Side-chain swaps in a nanobody against a putative Bacteroidota nucleotidyltransferase

The surface covered by the nanobody took in a helical face of the target, a putative nucleotidyltransferase from Bacteroidota, along with a neighbouring strand and the short helix and loop after it. Every structure and binding outcome here was computed, and none was measured.

Target: MEIINIHTKTLERLCQKYSVKRMYVFGSVTTPLFTQESDLDFLIDFDDKLDFATYANNFFLLQEELSNLFHRKIDLITEKSLRNPYLIESINASKKMIYGSE

Starting nanobody: DVQLVESGGGSVQAGGSLRLSCAASGKTSNINGMGWFRQAPGKEREGVAAGFSRPGLIYYADSVKGRFTVSLDNAENTVYLQMNSLKPEDTALYYCAAAQFVYPGGQWYFAKAYWGQGTQVTVSS

The two are predicted to dock like this:
Amino acid sequence: MEIINIHTKTLERLCQKYSVKRMYVFGSVTTPLFTQESDLDFLIDFDDKLDFATYANNFFLLQEELSNLFHRKIDLITEKSLRNPYLIESINASKKMIYGSE
Amino acid sequence: DVQLVESGGGSVQAGGSLRLSCAASGKTSNINGMGWFRQAPGKEREGVAAGFSRPGLIYYADSVKGRFTVSLDNAENTVYLQMNSLKPEDTALYYCAAAQFVYPGGQWYFAKAYWGQGTQVTVSS
Repeated sequence: MEIINIHTKTLERLCQKYSVKRMYVFGSVTTPLFTQESDLDFLIDFDDKLDFATYANNFFLLQEELSNLFHRKIDLITEKSLRNPYLIESINASKKMIYGSE
Repeated sequence: DVQLVESGGGSVQAGGSLRLSCAASGKTSNINGMGWFRQAPGKEREGVAAGFSRPGLIYYADSVKGRFTVSLDNAENTVYLQMNSLKPEDTALYYCAAAQFVYPGGQWYFAKAYWGQGTQVTVSS
């Protein structure tokens, strides 16, 4: 979590820039098993009223900017894309909110 | 994982044409859309064109409409960008992008996105 906390201001700016309503991290970054070789897993929800072109643009560009910020592979997933109940339960057990509100 | 490899970049005079291609390899079964972004020096990366196999949507940036054509070859997991009537303003590093997404209730939600390494296009006046 330390790597996330040192970038809090930049993450807020990116969320505002790309119309992100909520952002979480999950997986290894929330555990002692996190290393410099670990991927970063982000879970997001965009504002509800984006047209498709804006939504697609923002998803791709946010992922690219997170990759540049953290210098590692970024797995970016939208909350509304999740379908597998076992994956949803696993993510919910480890996720930590870093931007937005319930 | 998915890997994207671009080709076809190069230098051309204004008014000329280039054709970019991008092949996807790896775990491609869930890729539903492919497209192109570009980034000129000192500018933010911007979307250029994209094709989505479901529901069969095609998008173009206003600055390239009528000049660029995106096409998909689903059998080869390849996207093409035909660029005609090139202008110096089209000079940029062109990136292939691919997405895995789901379509519940008639709305698109992205699950994963992938980027290529980029191919340079230079248009001289």

Residues are numbered sequentially along each chain, without an antibody numbering scheme. At the start, the binder's framework residues F37, R45 and W115 lay over target F60, L61 and E64. CDR2 met target F52 and A53, while CDR3 stretched from F52 and F60 across to R83. Each mutant was made from the best design so far, called the reference, and compared with it.

Mutant 1. With Y109S and F110Q in CDR3, predicted affinity was lower than that of the reference, the starting nanobody. Binder Y109 had rested against target K80 and S81, and F110 among target F52, Y55, A56, F59 and F60. The mutant could not be placed reliably on the target. Trading two rings for polar groups probably removed too much nonpolar surface, although neither swap could be blamed separately. Both were dropped.

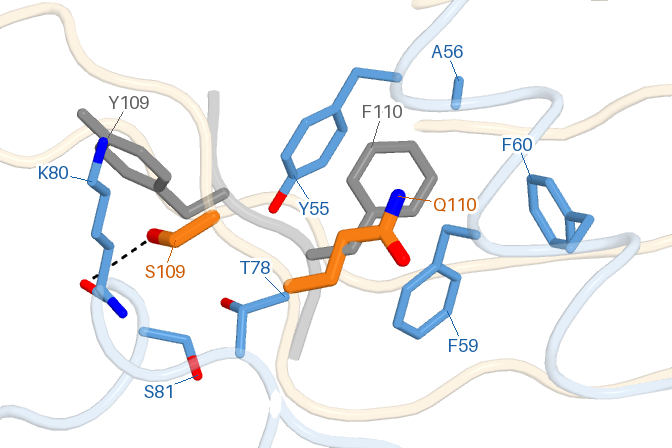
Binder swaps Y109S and F110Q near target Y55, F59, F60, K80 and S81, with old side chains in gray, new ones in orange and target residues in blue. Throughout, dashed lines are the polar contacts of just the one model drawn; the text follows the consensus of the predictions, so the two can differ.

Mutant 2. The predicted consequence of F110P alone was stronger binding. Proline gave up the phenylalanine's contacts with target F52, A56 and F60, but sat against Y55, F59 and T78 and kept a hydrogen bond from its backbone to T78. Binder F101 now reached target A56, and binder Y109 exchanged S81 for Y55, while Y59 lost A53. A compact ring that restricts the backbone may have steadied CDR3 and left room for its neighbours. This mutant became the reference.

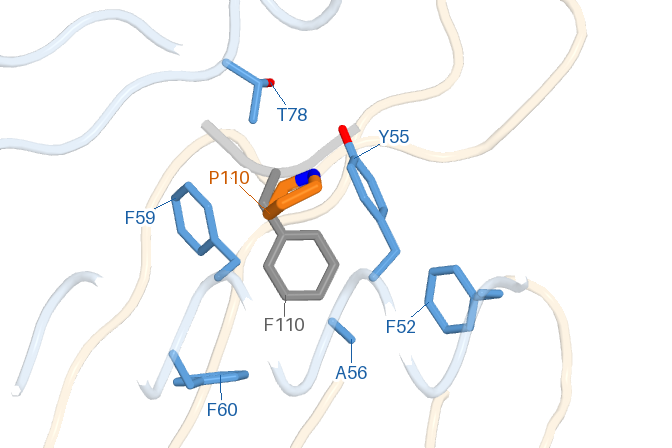
Binder F110P among target F52, Y55, A56, F59, F60 and T78.

Mutant 3. As far as predicted binding went, L57F in CDR2 with A98W in CDR3 was highly detrimental. Binder L57 had touched target F52, and A98 had only grazed target F60. No dependable complex emerged. Tryptophan at the base of CDR3 may have crowded the loop, but the two enlargements were not tested apart, and neither was kept.

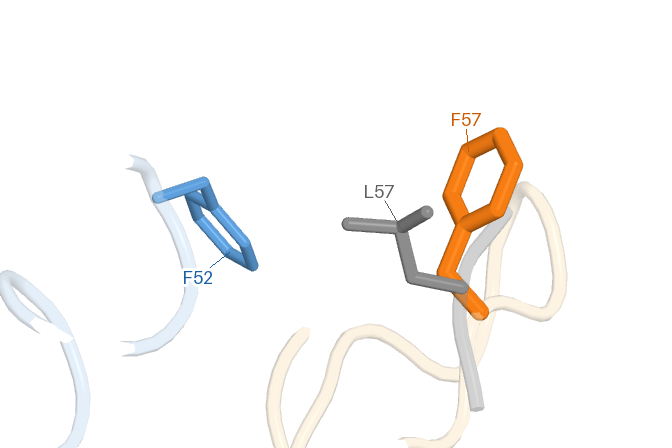
Binder L57F beside target F52, with the mutant laid onto the reference's pose.

Mutant 4. The modelled affinity of the CDR3 mutant P104R came out ahead of the reference. Proline had leaned on target R83. Arginine lay along K80 and hydrogen-bonded to the backbone of target E79, K80 and L82. Carbonyls exposed at the end of a helix are good partners for arginine, which may explain the gain. Binder V102 took over the R83 contact, although binder K112 lost a salt bridge to target D75. The swap was carried forward.

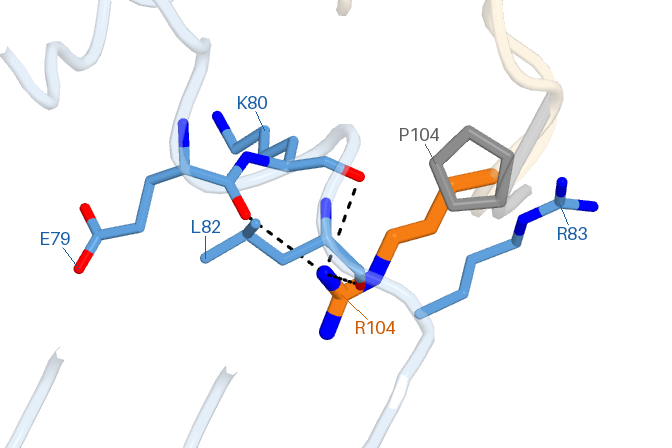
Binder P104R beside target E79, K80, L82 and R83.

Mutant 5. With P110F, which restored the original residue, the nanobody was predicted to bind worse. Phenylalanine again reached target F52, A56 and F60, but binder F101 lost A56, W108 lost F52 and R104 no longer lay against K80. The larger ring seemed to win its contacts at the expense of the surrounding loop. Proline stayed.

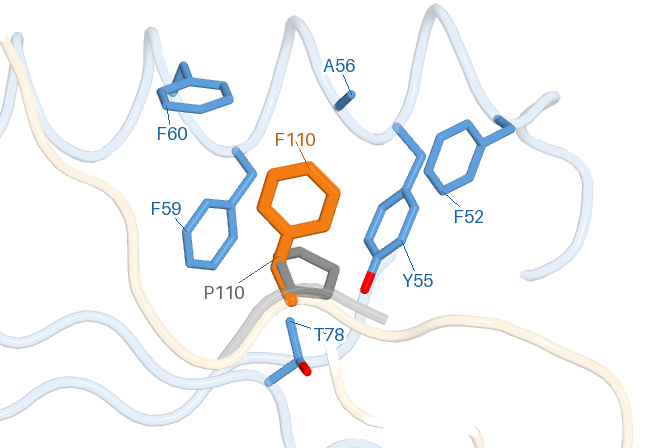
Binder P110F with target F52, Y55, A56, F59, F60 and T78.

Mutant 6. Computed binding after A113F, near the end of CDR3, was much worse than that of the reference. The alanine had fitted against target F59 and F60, with its backbone hydrogen-bonded to Q63. With phenylalanine there, the modelling found no convincing arrangement of the two proteins. The likely reading was that a space suited to a methyl group could not take a ring, even with aromatic partners nearby. Alanine was retained.

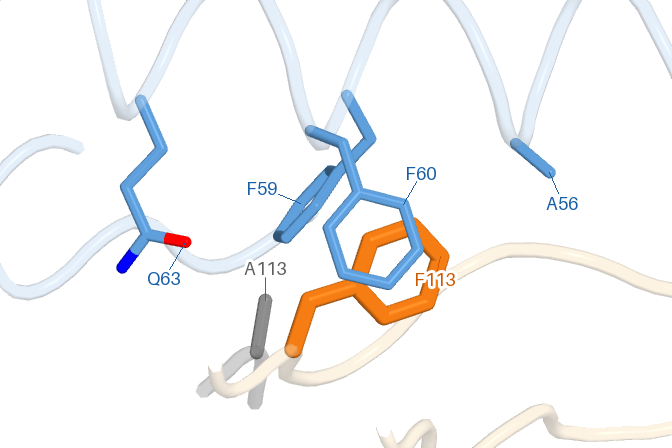
Binder A113F near target A56, F59, F60 and Q63.

Mutant 7. For A111R in CDR3, predicted affinity was higher than that of the reference. Alanine had made only glancing contact with target F59, L76, I77 and S81, whereas arginine lay against I77 and S81. Binder K112 gained a backbone-to-backbone hydrogen bond with target L76, A113 settled against Q63, and D1 regained a salt bridge with K73. Hydrogen bonds from binder R104 to K80 and from P110 to S81 were lost. The arginine formed no salt bridge with the target, so its long stem may have helped by seating CDR3 along the strand. It joined the reference.

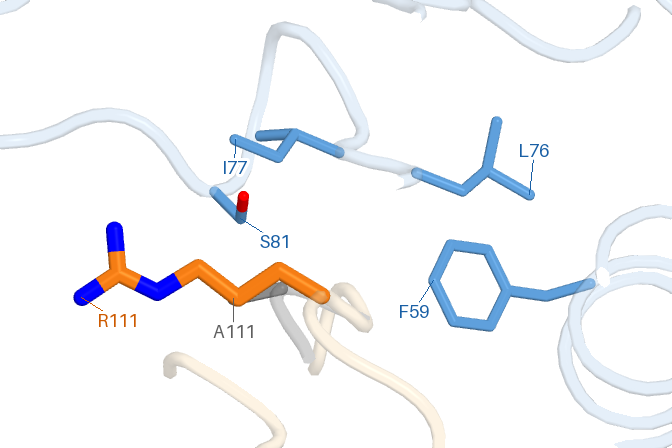
Binder A111R beside target F59, L76, I77 and S81.

Mutant 8. Together, Y59R in CDR2 and W108H in CDR3 greatly weakened predicted binding. Binder R59 kept the tyrosine's contact with target A53 and added a salt bridge to D51. Histidine held no lasting contact, whereas W108 had touched target F52 and bonded through its backbone to Y55. Binder L57 also left F52, and the D1 salt bridge and the backbone pairing of P110 with target T78 disappeared. The new charge pair evidently did not offset these losses, though the swaps could not be judged separately. Both were discarded.

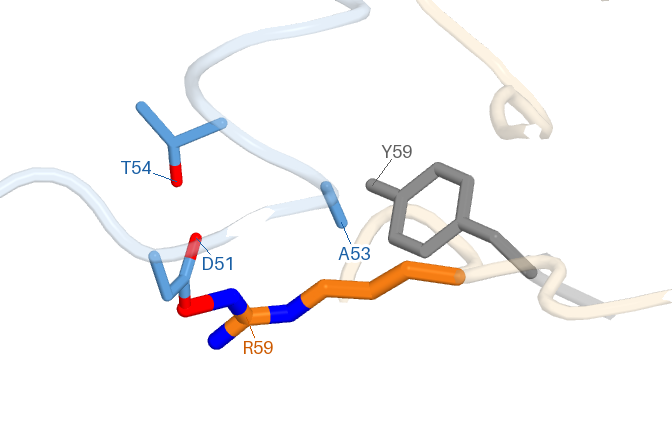
Binder Y59R near target D51, A53 and T54.

Mutant 9. P110F, now alongside R111, was predicted to be strongly detrimental. Phenylalanine again spread over the target's aromatic patch, but it lacked proline's backbone pairing with T78. Binder F101, Y109 and R111 lost their contacts with target A56, Y55 and I77 respectively. The penalty was larger than in mutant 5, perhaps because the ring now also disturbed the fit gained with R111. The reference was unchanged.

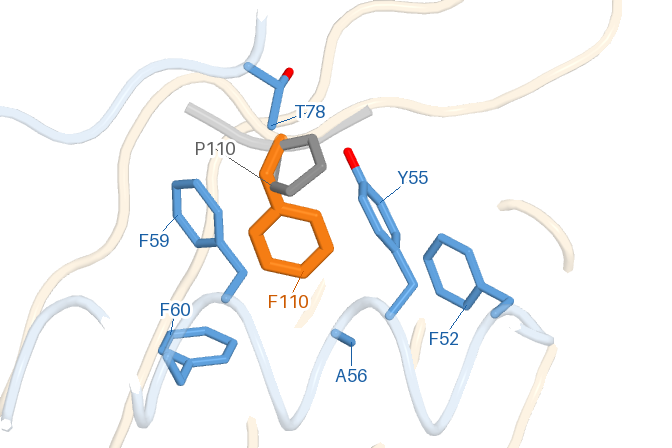
Binder P110F against target F52, Y55, A56, F59, F60 and T78.

Mutant 10. The predicted affinity of W108V came out far behind the reference. Valine still touched target F52, but this position's backbone hydrogen bond to Y55 was gone, as was the pairing of binder P110 with target T78. Binder R104 recovered its bond to the K80 backbone. Since histidine had been accompanied by the same two losses, the broad tryptophan ring probably supported the shape of CDR3 as well as covering F52. Tryptophan remained.

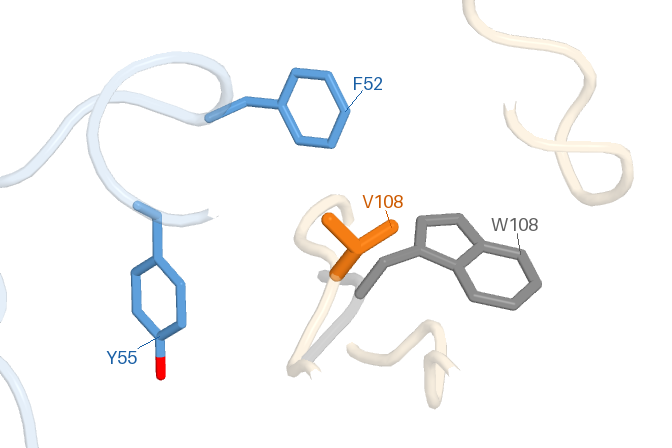
Binder W108V beside target F52 and Y55.

Mutant 11. With L57R in CDR2 and R111E in CDR3, the interface was modelled as binding worse. Binder R57 did not keep leucine's hold on target F52, which binder Y59 now touched. Glutamate only skimmed the surface that R111 had covered. The backbone pairings of binder P110 and K112 with target T78 and L76 were lost, along with the A113 contact with Q63. This undid much of what had arrived with A111R and cast suspicion on the glutamate, without isolating it. Neither swap was adopted.

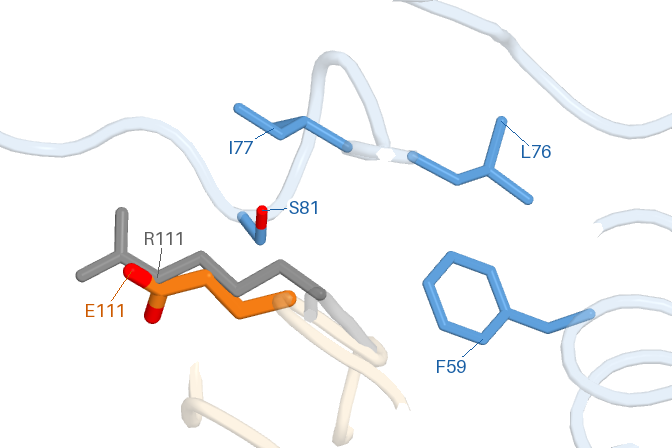
Binder R111E near target F59, L76, I77 and S81.

Mutant 12. Expected binding after V102D in CDR3 was far worse than that of the reference. Valine had nestled against target S81 and R83. Aspartate kept only S81 and made no salt bridge with R83, despite the opposite charge. Binder P110 lost its packing and backbone pairing with target T78, and R111 lost I77. The site appeared to prefer a nonpolar group to a carboxylate, which is costly to remove from water. Valine was kept.

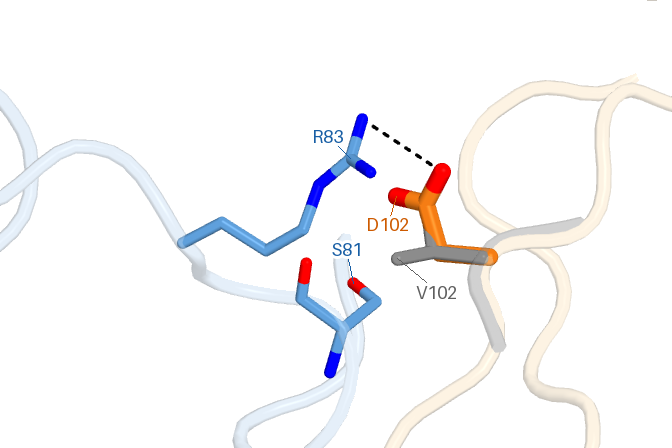
Binder V102D beside target S81 and R83.

Mutant 13. For P110S, predicted affinity was much lower than that of the reference. Serine kept the T78 hydrogen bonds and the contacts with target Y55 and F59, and added hydrogen bonding to Y55, but it no longer packed against T78. Binder F101 and W108 gained contact with Y55, while Y109 lost it and V102 lost S81. The contacts alone did not explain so large a drop. Smallness was evidently not enough, and proline's rigidity may have mattered. The swap was set aside.

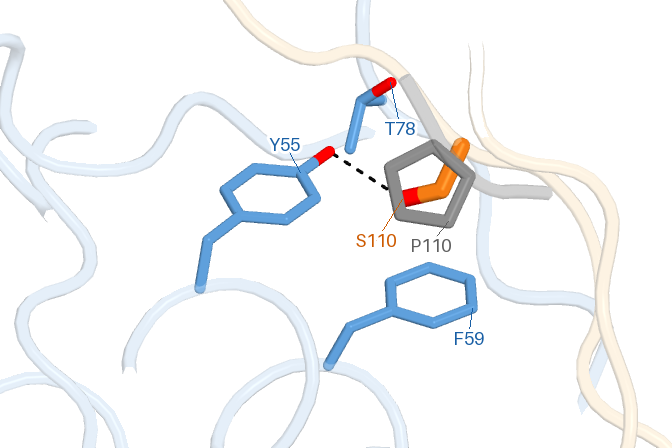
Binder P110S with target Y55, F59 and T78.

Mutant 14. The computed consequence of A99V with W108V, both in CDR3, was greatly weakened binding. Binder A99 had sat against target F60 and W108 against target F52, and the mutant had no trustworthy placement. W108V had already fared very poorly alone, so little could be learned about valine at 99. Both swaps were dropped.

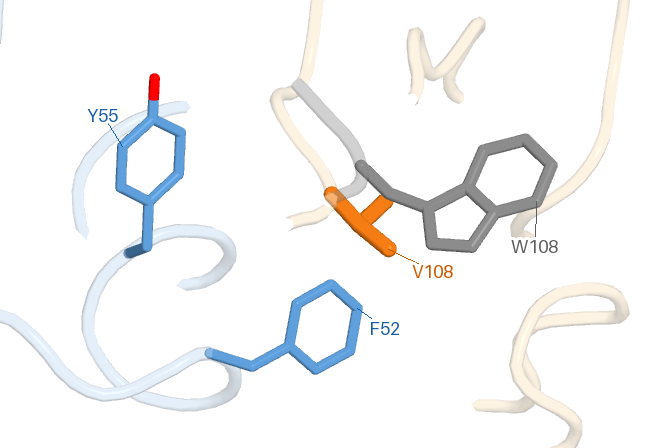
Binder W108V next to target F52 and Y55.

Mutant 15. For predicted binding, F52Y with L57K, both in CDR2, was beneficial. Binder Y52 kept the phenylalanine's contacts with target F52 and A56, and its hydroxyl made no evident hydrogen bond to the target. Lysine had no steady partner there, and binder Y59 took up contact with target F52, as it had with R57. These modest changes did not clearly explain the gain, and neither swap could take the credit alone. Both entered the reference.

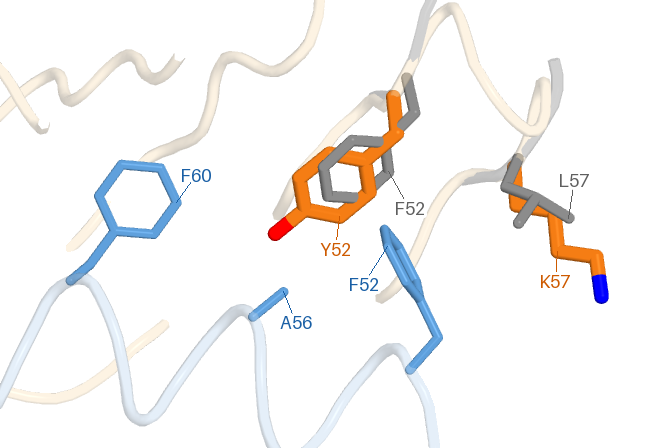
Binder F52Y and L57K near target F52, A56 and F60.

Mutant 16. With the new CDR2 in place, the predicted affinity of P110F came out behind the reference. Phenylalanine touched target Y55, A56, F59 and F60 but again lacked the backbone pairing with T78. Binder R104 and A113 gained hydrogen bonds, yet F101 lost target A56, Q107 lost target F52 and R104 lost its packing against K80. Every return to phenylalanine had cost the F101 contact with A56, suggesting that the two rings competed for space. Proline was retained.

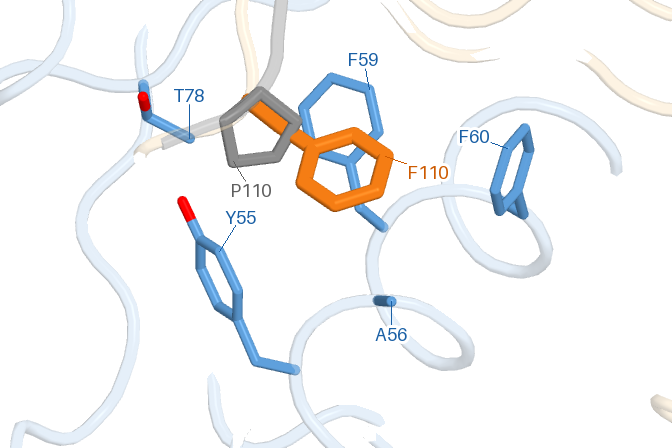
Binder P110F among target Y55, A56, F59, F60 and T78.

The best design overall was mutant 15, carrying F52Y, L57K, P104R, P110P's proline from F110P, and A111R. It was predicted to bind far better than the starting nanobody, and its interface was modelled with confidence.

Final nanobody: DVQLVESGGGSVQAGGSLRLSCAASGKTSNINGMGWFRQAPGKEREGVAAGYSRPGKIYYADSVKGRFTVSLDNAENTVYLQMNSLKPEDTALYYCAAAQFVYRGGQWYPRKAYWGQGTQVTVSS

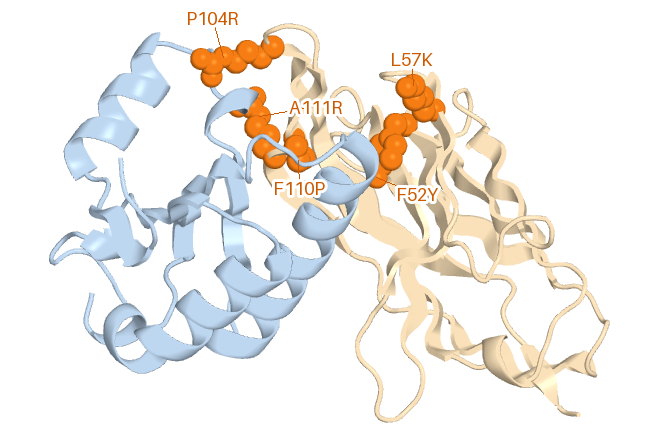
The whole final complex, with the target in pale blue, the binder in pale orange and the side chains that differ from the start as orange spheres.

The predictions favored a binder that covered the target's aromatic patch at F52, Y55, F59 and F60 while pairing the CDR3 backbone with target L76 and T78. On the binder, that meant proline at 110, tryptophan at 108 and a small alanine at 113. Toward target I77 through R83, they favored nonpolar valine at 102 and arginines at 104 and 111, apparently for reach and hydrogen bonding rather than salt bridges to the target. Binder Y52 and K57 were supported only as a pair. The framework contacts of F37, R45 and W115 around target F60 and E64 were present in both the starting and final designs but were never varied.

The swaps to avoid, by these predictions, were phenylalanine or serine at 110, valine at 108, a bulky ring at 113 and aspartate at 102. Glutamate at 111, histidine at 108 and tryptophan at 98 were suspect, but were seen only in paired swaps. Extra contacts at one position were a poor guide to predicted binding when the neighbouring CDR3 residues lost theirs.